# Mutations at the interface of a minibinder and an anti-sigma factor antagonist

The target was the anti-sigma factor antagonist of a Flavobacteriales bacterium.

Target sequence: MEFNYTLDKKKKHTVVKLIGNLIAENQTTELLNDIDEHIVDSFIYFVVDLSELDHMNSNGLNILINILTKSRNAGGETVITGLSEKISKLIVITKLNTVFAIADNQEEAVGMFNKEESWL

Starting binder sequence: SPEDEYSAEELWELLKEVGKKYGIKIRYRIFVKLLLVLQDLSGWNKKQIRKYVEDLFKRIKKENPDASDNELNVKIAEAIVNKIVEVAFQ

Structure prediction before any mutation:
Amino acid sequence: MEFNYTLDKKKKHTVVKLIGNLIAENQTTELLNDIDEHIVDSFIYFVVDLSELDHMNSNGLNILINILTKSRNAGGETVITGLSEKISKLIVITKLNTVFAIADNQEEAVGMFNKEESWL
Amino acid sequence: SPEDEYSAEELWELLKEVGKKYGIKIRYRIFVKLLLVLQDLSGWNKKQIRKYVEDLFKRIKKENPDASDNELNVKIAEAIVNKIVEVAFQ
């Protein structure tokens, strides 16, 4: 089972697309290093697009939390979008929907970055 | 009971207290949100939450004697998320 990702720099944010199956701890070392490099370059706002992610488990949730934590510590924010029914159920059952900022699509996610104080 | 549950502010102070006890500098306020989720899902009282945090910090420090504070904080977050998932599905 393979996992892939892309990072696409926009004007003010990065779109992080997760693809395939995110289940093992060691699948994301390069992704997290790339996130760190974006933050060093002052790209501290991330949209994490899960629309091509077929499956994830607790390790996948940990990666989402890691990205969120890194962006917030840099003064930015992370919004998650593209949730399948299966992934949405996982987030709701774990009550991590109270931790993540979630949008229906990328346009809505970008709009959420303009409401900085509402993200605390 | 509200007296038997930690508030967000109390959890932040707990995290700093236990971190100092085991030599781990806690950097991330996200831990407060994660522990609030765990408290809600588990139904654990203050004693149980405190014991969990102390046991976790003790274990993570012992298992990672050479790790940086940032590495320790990542491992702590991962353990809490893993526990949240475990509790949610049991």

All structures and outcomes reported here were predicted by a structural model and, however plausible, have not been verified by measurement.

## Helix 2 and the ends of the binder

The first trial made the mutation K33→V in binder helix 2, where the lysine lay near the similarly charged R72 of the target. Relative to the starting design, the first incumbent, this gave a poorer predicted binder and was discarded. The valine rested against target V99. Removing a repulsion and adding a nonpolar contact would ordinarily help, so the contacts did not explain the loss.

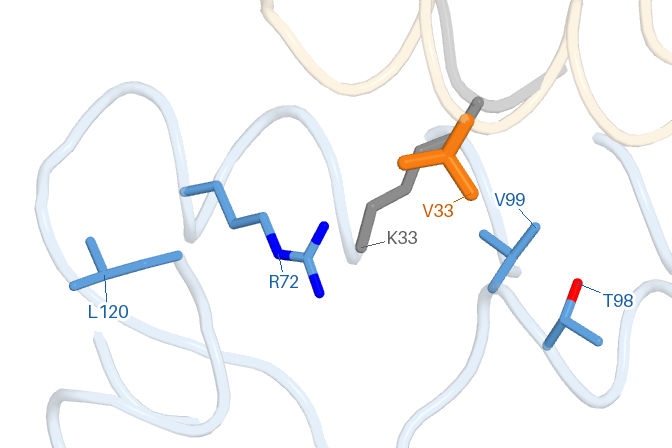
K33→V, with the old side chain in gray, the new one in orange, and target R72, T98, V99 and L120 in blue. These views use one predicted model apiece and draw its polar contacts as dashes; only those that persist from model to model count as bonds in the text.

The second trial introduced S7→T at a binder loop position that had no lasting contact with the target. Against the incumbent, predicted binding was equivalent, and the serine stayed. The threonine did not engage the target either, which probably left its extra methyl group with nothing to contribute.

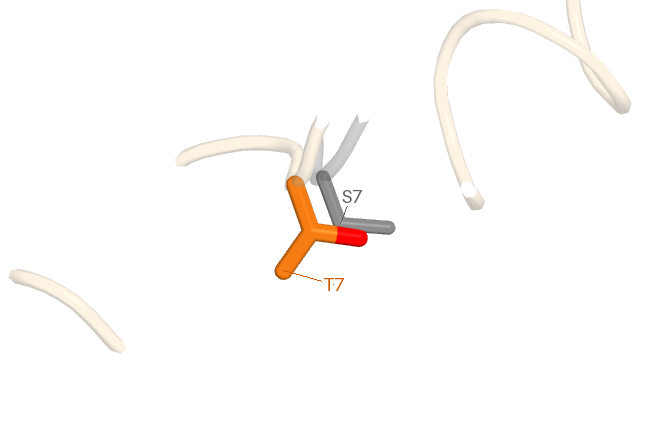
S7→T, with no target residue near enough to be shown.

In the third trial, F89→L replaced a ring in binder helix 4 that lay against target L90 and I93. With this mutation, predicted affinity held steady, and the incumbent was retained. The leucine reached only I93, which binder A88 no longer touched. A smaller hydrophobic side chain apparently sufficed for this nonpolar patch.

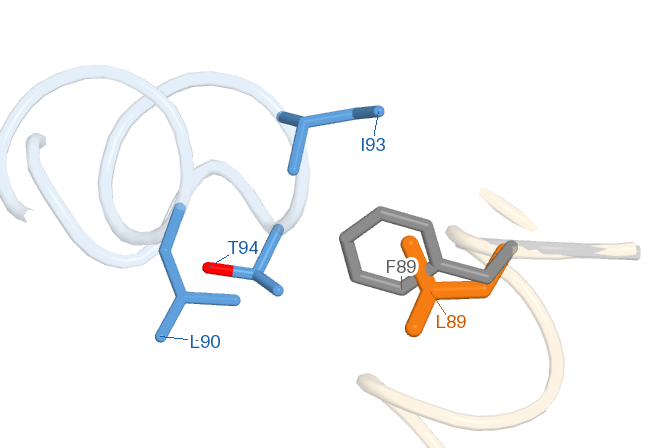
F89→L beside target L90, I93 and T94.

## The surfaces around target K95 and N73

The fourth trial combined P2→S/L41→K/N82→S. In the binder, P2 lay in a loop without a steady partner, L41 in helix 2 touched target T94 and K95, and N82 in helix 4 hydrogen-bonded to target N62. Modelled binding moved upward, and the variant became the incumbent.

Binder S2 remained unengaged and S82 kept the bond to N62, while K41 lay along target K95 and hydrogen-bonded to the backbone of target I93. Elsewhere, binder Y28, K33 and N70 gained contacts with target R72, V99 and N73, respectively, although some packing on target N62 and I93 was lost. Lysine can pack with its long stem while donating a hydrogen bond from its tip, but the gain could not be assigned to any one mutation.

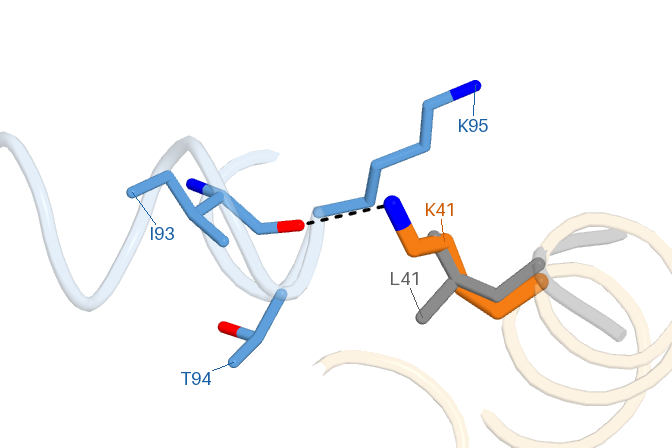
L41→K beside target I93, T94 and K95.

The fifth trial made Y28→N in the binder loop before helix 2, where the tyrosine leaned on target R72 and N73. The predicted outcome was an improvement, and the mutation was carried forward into a new incumbent. The asparagine still touched R72 and now hydrogen-bonded to N73. Its neighbours also engaged, binder R27 with target N73 and binder I30 with target T69 and R72. Removing the bulky ring may have let this segment settle against the target helix, an effect that need not have depended on the new hydrogen bond.

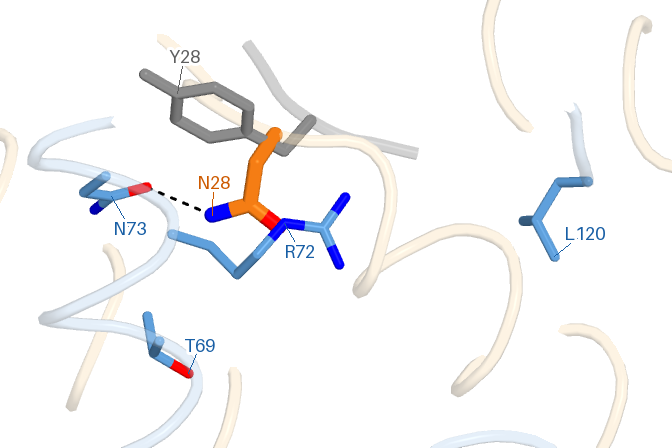
Y28→N among target T69, R72, N73 and L120.

The sixth trial examined K41→Y/I84→S/A88→H. Binder K41 had contacted target K95 and the I93 backbone, while I84 and A88 of helix 4 both met target T94. The combination was predicted to reduce binding sharply and was rejected. The tyrosine preserved the backbone bond and touched T94 and K95, but the serine made no stable contact and the histidine shifted to I93. Binder V32, L34 and A77 also parted from target W119, I65 and T69. Loss of the nonpolar fit between helix 4 and T94 was one plausible cause, though none of the mutations was tested alone.

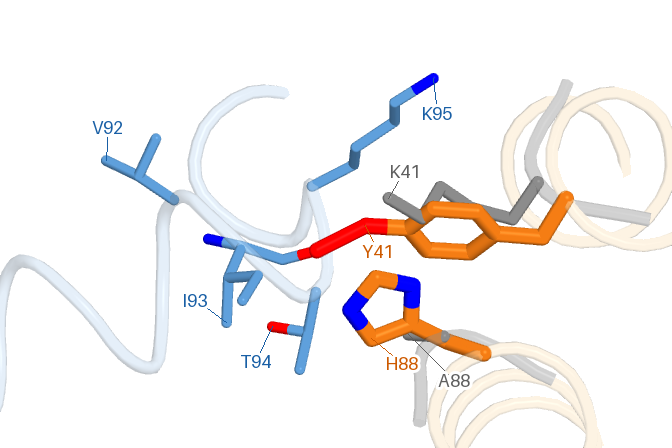
K41→Y/A88→H beside target V92, I93, T94 and K95.

In the seventh trial, V37→W enlarged a residue of binder helix 2 that sat against target K95. It made the design a far poorer predicted binder than the incumbent. The tryptophan touched target T94 and K95 and hydrogen-bonded to the T94 backbone. However, binder D40 stopped packing against K95, binder V32 left target W119, and a salt bridge that the incumbent had between binder K33 and target E117 broke. The large indole probably displaced helix 2, costing more than its local contacts returned.

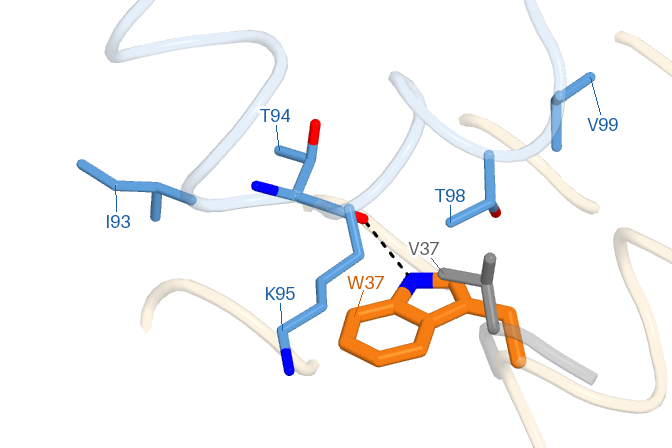
V37→W among target I93, T94, K95, T98 and V99.

The eighth trial joined S7→T/R27→K/I30→V. Binder S7 had no regular partner, loop residue R27 touched target N73, and I30 in helix 2 met target L68, T69 and R72. Variant and incumbent were computed to bind equivalently, so nothing was carried forward. The threonine stayed free, the lysine kept N73, and the valine held L68 and R72. Binder F31 took up the contact with T69, which may have compensated for the shorter side chain.

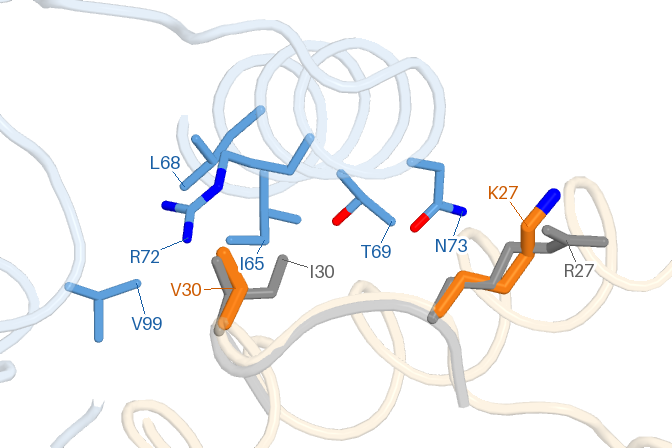
R27→K/I30→V with target I65, L68, T69, R72, N73 and V99.

## The face opposite target N62 to N73

The ninth trial introduced R27→E/N73→Y/E78→K. Binder R27 had rested on target N73, and the binder's own N73, in helix 4, only grazed target T69 and N73. Binder E78 touched target N62 and hydrogen-bonded to target N66. With these mutations, predicted affinity fell, and the incumbent stood.

Binder E27 lost hold of the target, whereas Y73 lay against target N73 and K78 exchanged the N66 bond for a salt bridge with target E25. Binder N28 and I30 both left target R72, with I30 shifting from target T69 toward I65 and V99. Disturbance around the binder loop may have outweighed the new salt bridge, although neither charge reversal could be separated from the added ring.

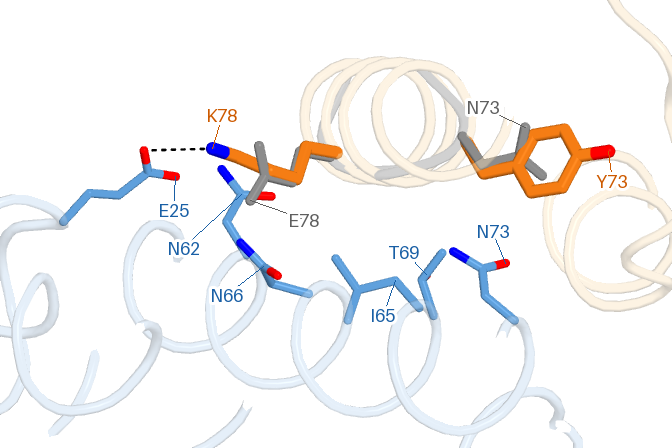
N73→Y/E78→K with target E25, N62, I65, N66, T69 and N73.

The tenth trial altered binder helix 2 through I30→Y/K33→Y/L34→D. The isoleucine had contacted target L68, T69 and R72, the lysine had touched target V99 and paired with E117, and the leucine had covered target I65 and V99. Modelled binding moved steeply downward, and the variant was dropped. It could not be placed reliably on the target, so its contacts were unknown. Burying an aspartate against nonpolar residues would be costly, and the tyrosines may have added crowding, but both explanations remained conjecture.

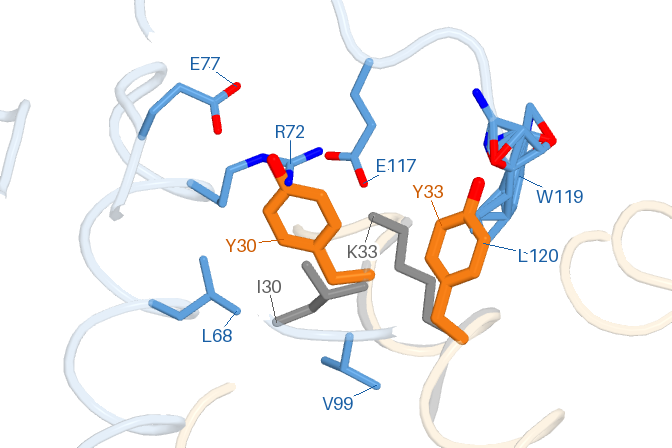
I30→Y/K33→Y, superimposed on the incumbent's pose, with target residues including L68, R72, V99, E117 and W119.

The eleventh trial made R27→K/I80→M/S82→N. Binder R27 touched target N73, while in helix 4 I80 had no persistent contact and S82 hydrogen-bonded to target N62. The predicted outcome was no change, and the incumbent remained. Each replacement behaved like its predecessor. Since restoring asparagine at position 82 had no evident cost, either polar side chain seemed adequate, and N82→S was probably not the main source of the fourth trial's gain.

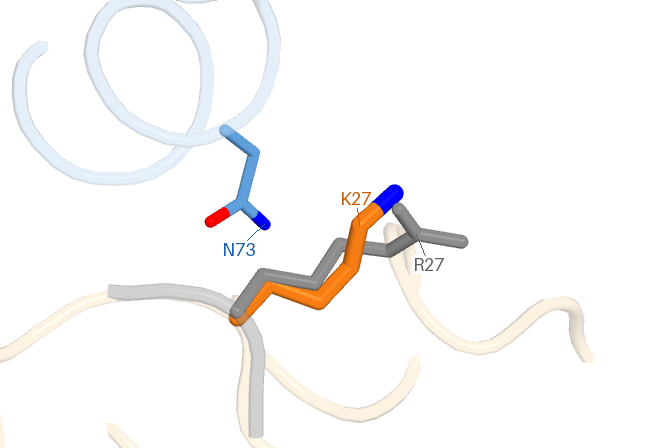
R27→K beside target N73.

The twelfth trial examined N28→S/D40→L/E78→H. Binder N28 touched target R72 and bonded to target N73, D40 in helix 2 formed a salt bridge with target K95, and E78 engaged target N62 and N66. The set was predicted to do little to binding and was not adopted. The serine and leucine kept their packing but lost the polar interactions, while the histidine stayed on N62 and hydrogen-bonded to target E25 in place of N66. The backbone of binder N70 gained a bond to target N73. The lost interactions were thus either dispensable or compensated, consistent with small size mattering more at position 28 than a particular bond.

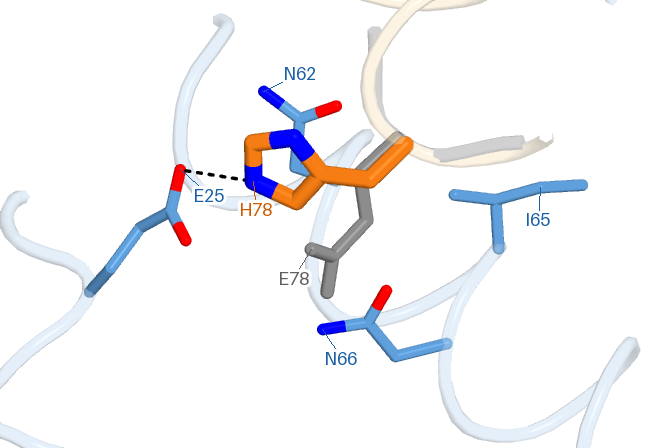
E78→H among target E25, N62, I65 and N66.

## The binder helices and the interface rim

In the thirteenth trial, K41→M replaced the binder lysine that lay along target K95 and bonded to the I93 backbone. The result was an equivalent predicted binder, and the lysine was kept. Methionine touched target T94 and K95 without the hydrogen bond, so that bond appeared unnecessary. A long, flexible side chain may have been the useful property that the two shared.

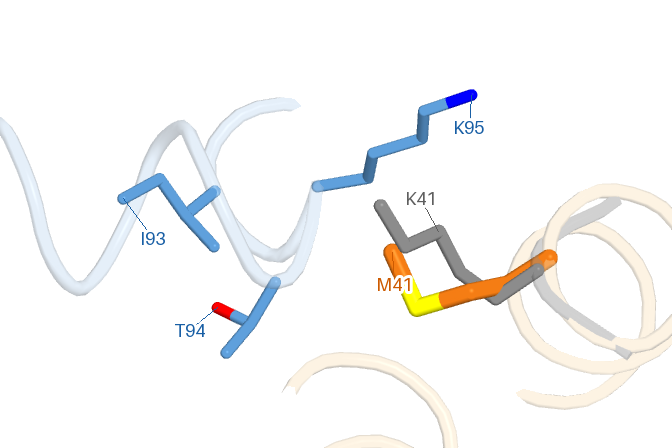
K41→M beside target I93, T94 and K95.

The fourteenth trial made A77→L in binder helix 4, where the alanine's methyl group met target T69. Against the incumbent, predicted binding was much weaker, and the mutation was rejected. The leucine reached target I65 as well as T69, but binder R27, N28 and I30 lost their respective contacts with target N73, R72 and T69. As with V37→W, added bulk at a close-fitting position probably wedged nearby parts of the interface apart.

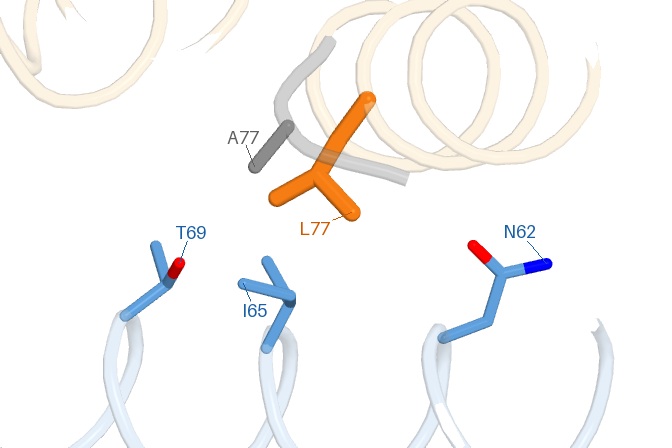
A77→L beside target N62, I65 and T69.

The fifteenth trial combined L34→I/V74→F/V85→A. Binder L34 lay on target I65 and V99, while in helix 4 V74 met target N66, T69 and K70, and V85 met target S58. With these mutations, expected affinity fell, leaving the incumbent in place. The isoleucine kept both partners, the phenylalanine traded N66 for target N73, and the alanine scarcely reached S58. Binder I30 also slipped from target T69 and R72, and binder V32 from target W119. Excess bulk at position 74 or too little at 85 may have been responsible, though altered branching at 34 could not be excluded.

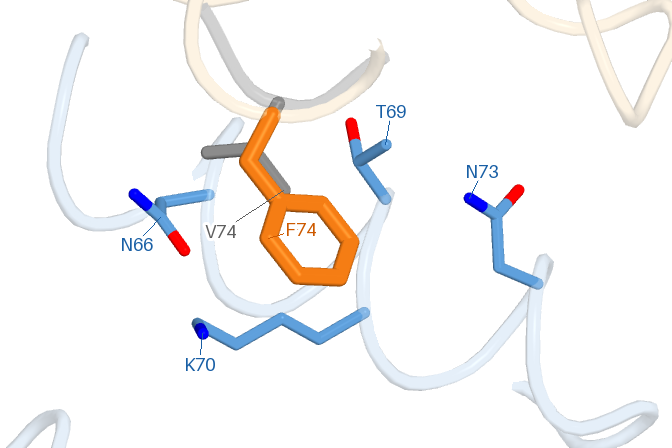
V74→F among target N66, T69, K70 and N73.

The sixteenth trial introduced A8→L in binder helix 1, where the alanine touched target W119. Modelled binding moved neither up nor down, and the alanine was retained. The leucine merely brushed target L120, and both it and binder V32 were out of contact with W119. Those contacts with the target's terminal loop therefore seemed to contribute little.

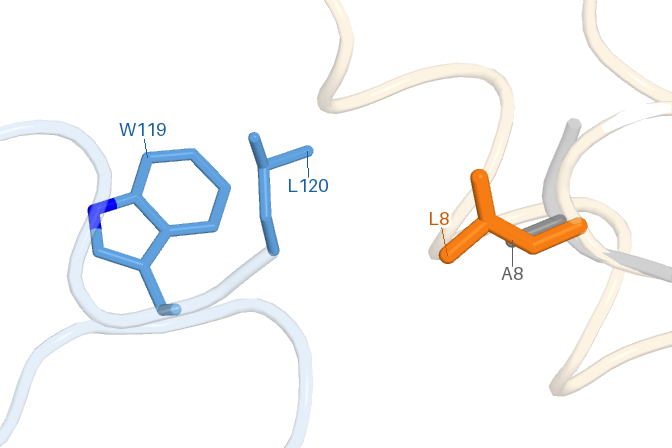
A8→L beside target W119 and L120.

## The interface as a whole

The best design was the incumbent established in the fifth trial, carrying P2→S/Y28→N/L41→K/N82→S. It was predicted to bind far better than the starting design, and its interface was modelled with confidence.

Final binder sequence: SSEDEYSAEELWELLKEVGKKYGIKIRNRIFVKLLLVLQDKSGWNKKQIRKYVEDLFKRIKKENPDASDNELNVKIAEAIVSKIVEVAFQ

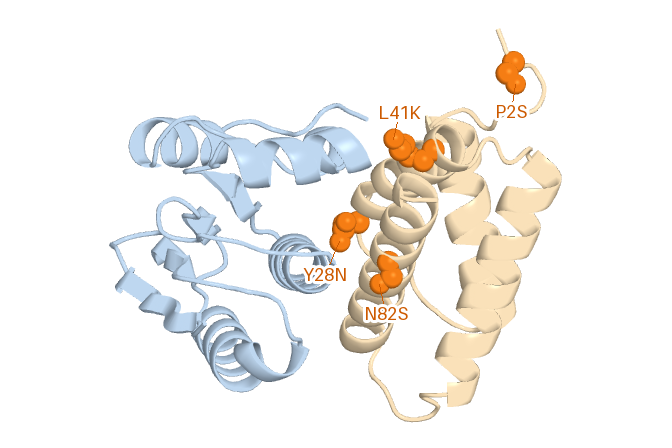
The final complex, with the target in pale blue, the binder in pale orange, and the side chains that differ from the start as orange spheres.

The predictions favored an interface carried by binder helices 2 and 4, with small or medium nonpolar side chains. In helix 2, I30, L34 and V37 covered target I65, L68, T69, R72, K95 and V99. In helix 4, V74 and A77 met target T69, V81 lay on target L61, I65 and L96, and V85 touched target S58, while I84, A88 and F89 covered target L90, I93 and T94. Leucine served as well as phenylalanine at position 89.

Around this core, the predictions favored a small polar residue at binder position 28, the only site where a lone mutation brought a gain. They also preferred lysine to valine at 33, near target V99 and E117, and accepted lysine or methionine at 41 and serine or asparagine at 82, opposite target N62.

They argued most clearly against bulk at binder positions 37 and 77, where new local contacts came at the expense of others. Less certainly, because the mutations came in groups, they disfavored acidic residues at 27 and 34, rings at 30, 33, 74 and 88, and smaller side chains at 84 and 85. Overall, predicted binding appeared to depend more on seating both helices and the loop at position 28 together than on any single hydrogen bond or salt bridge.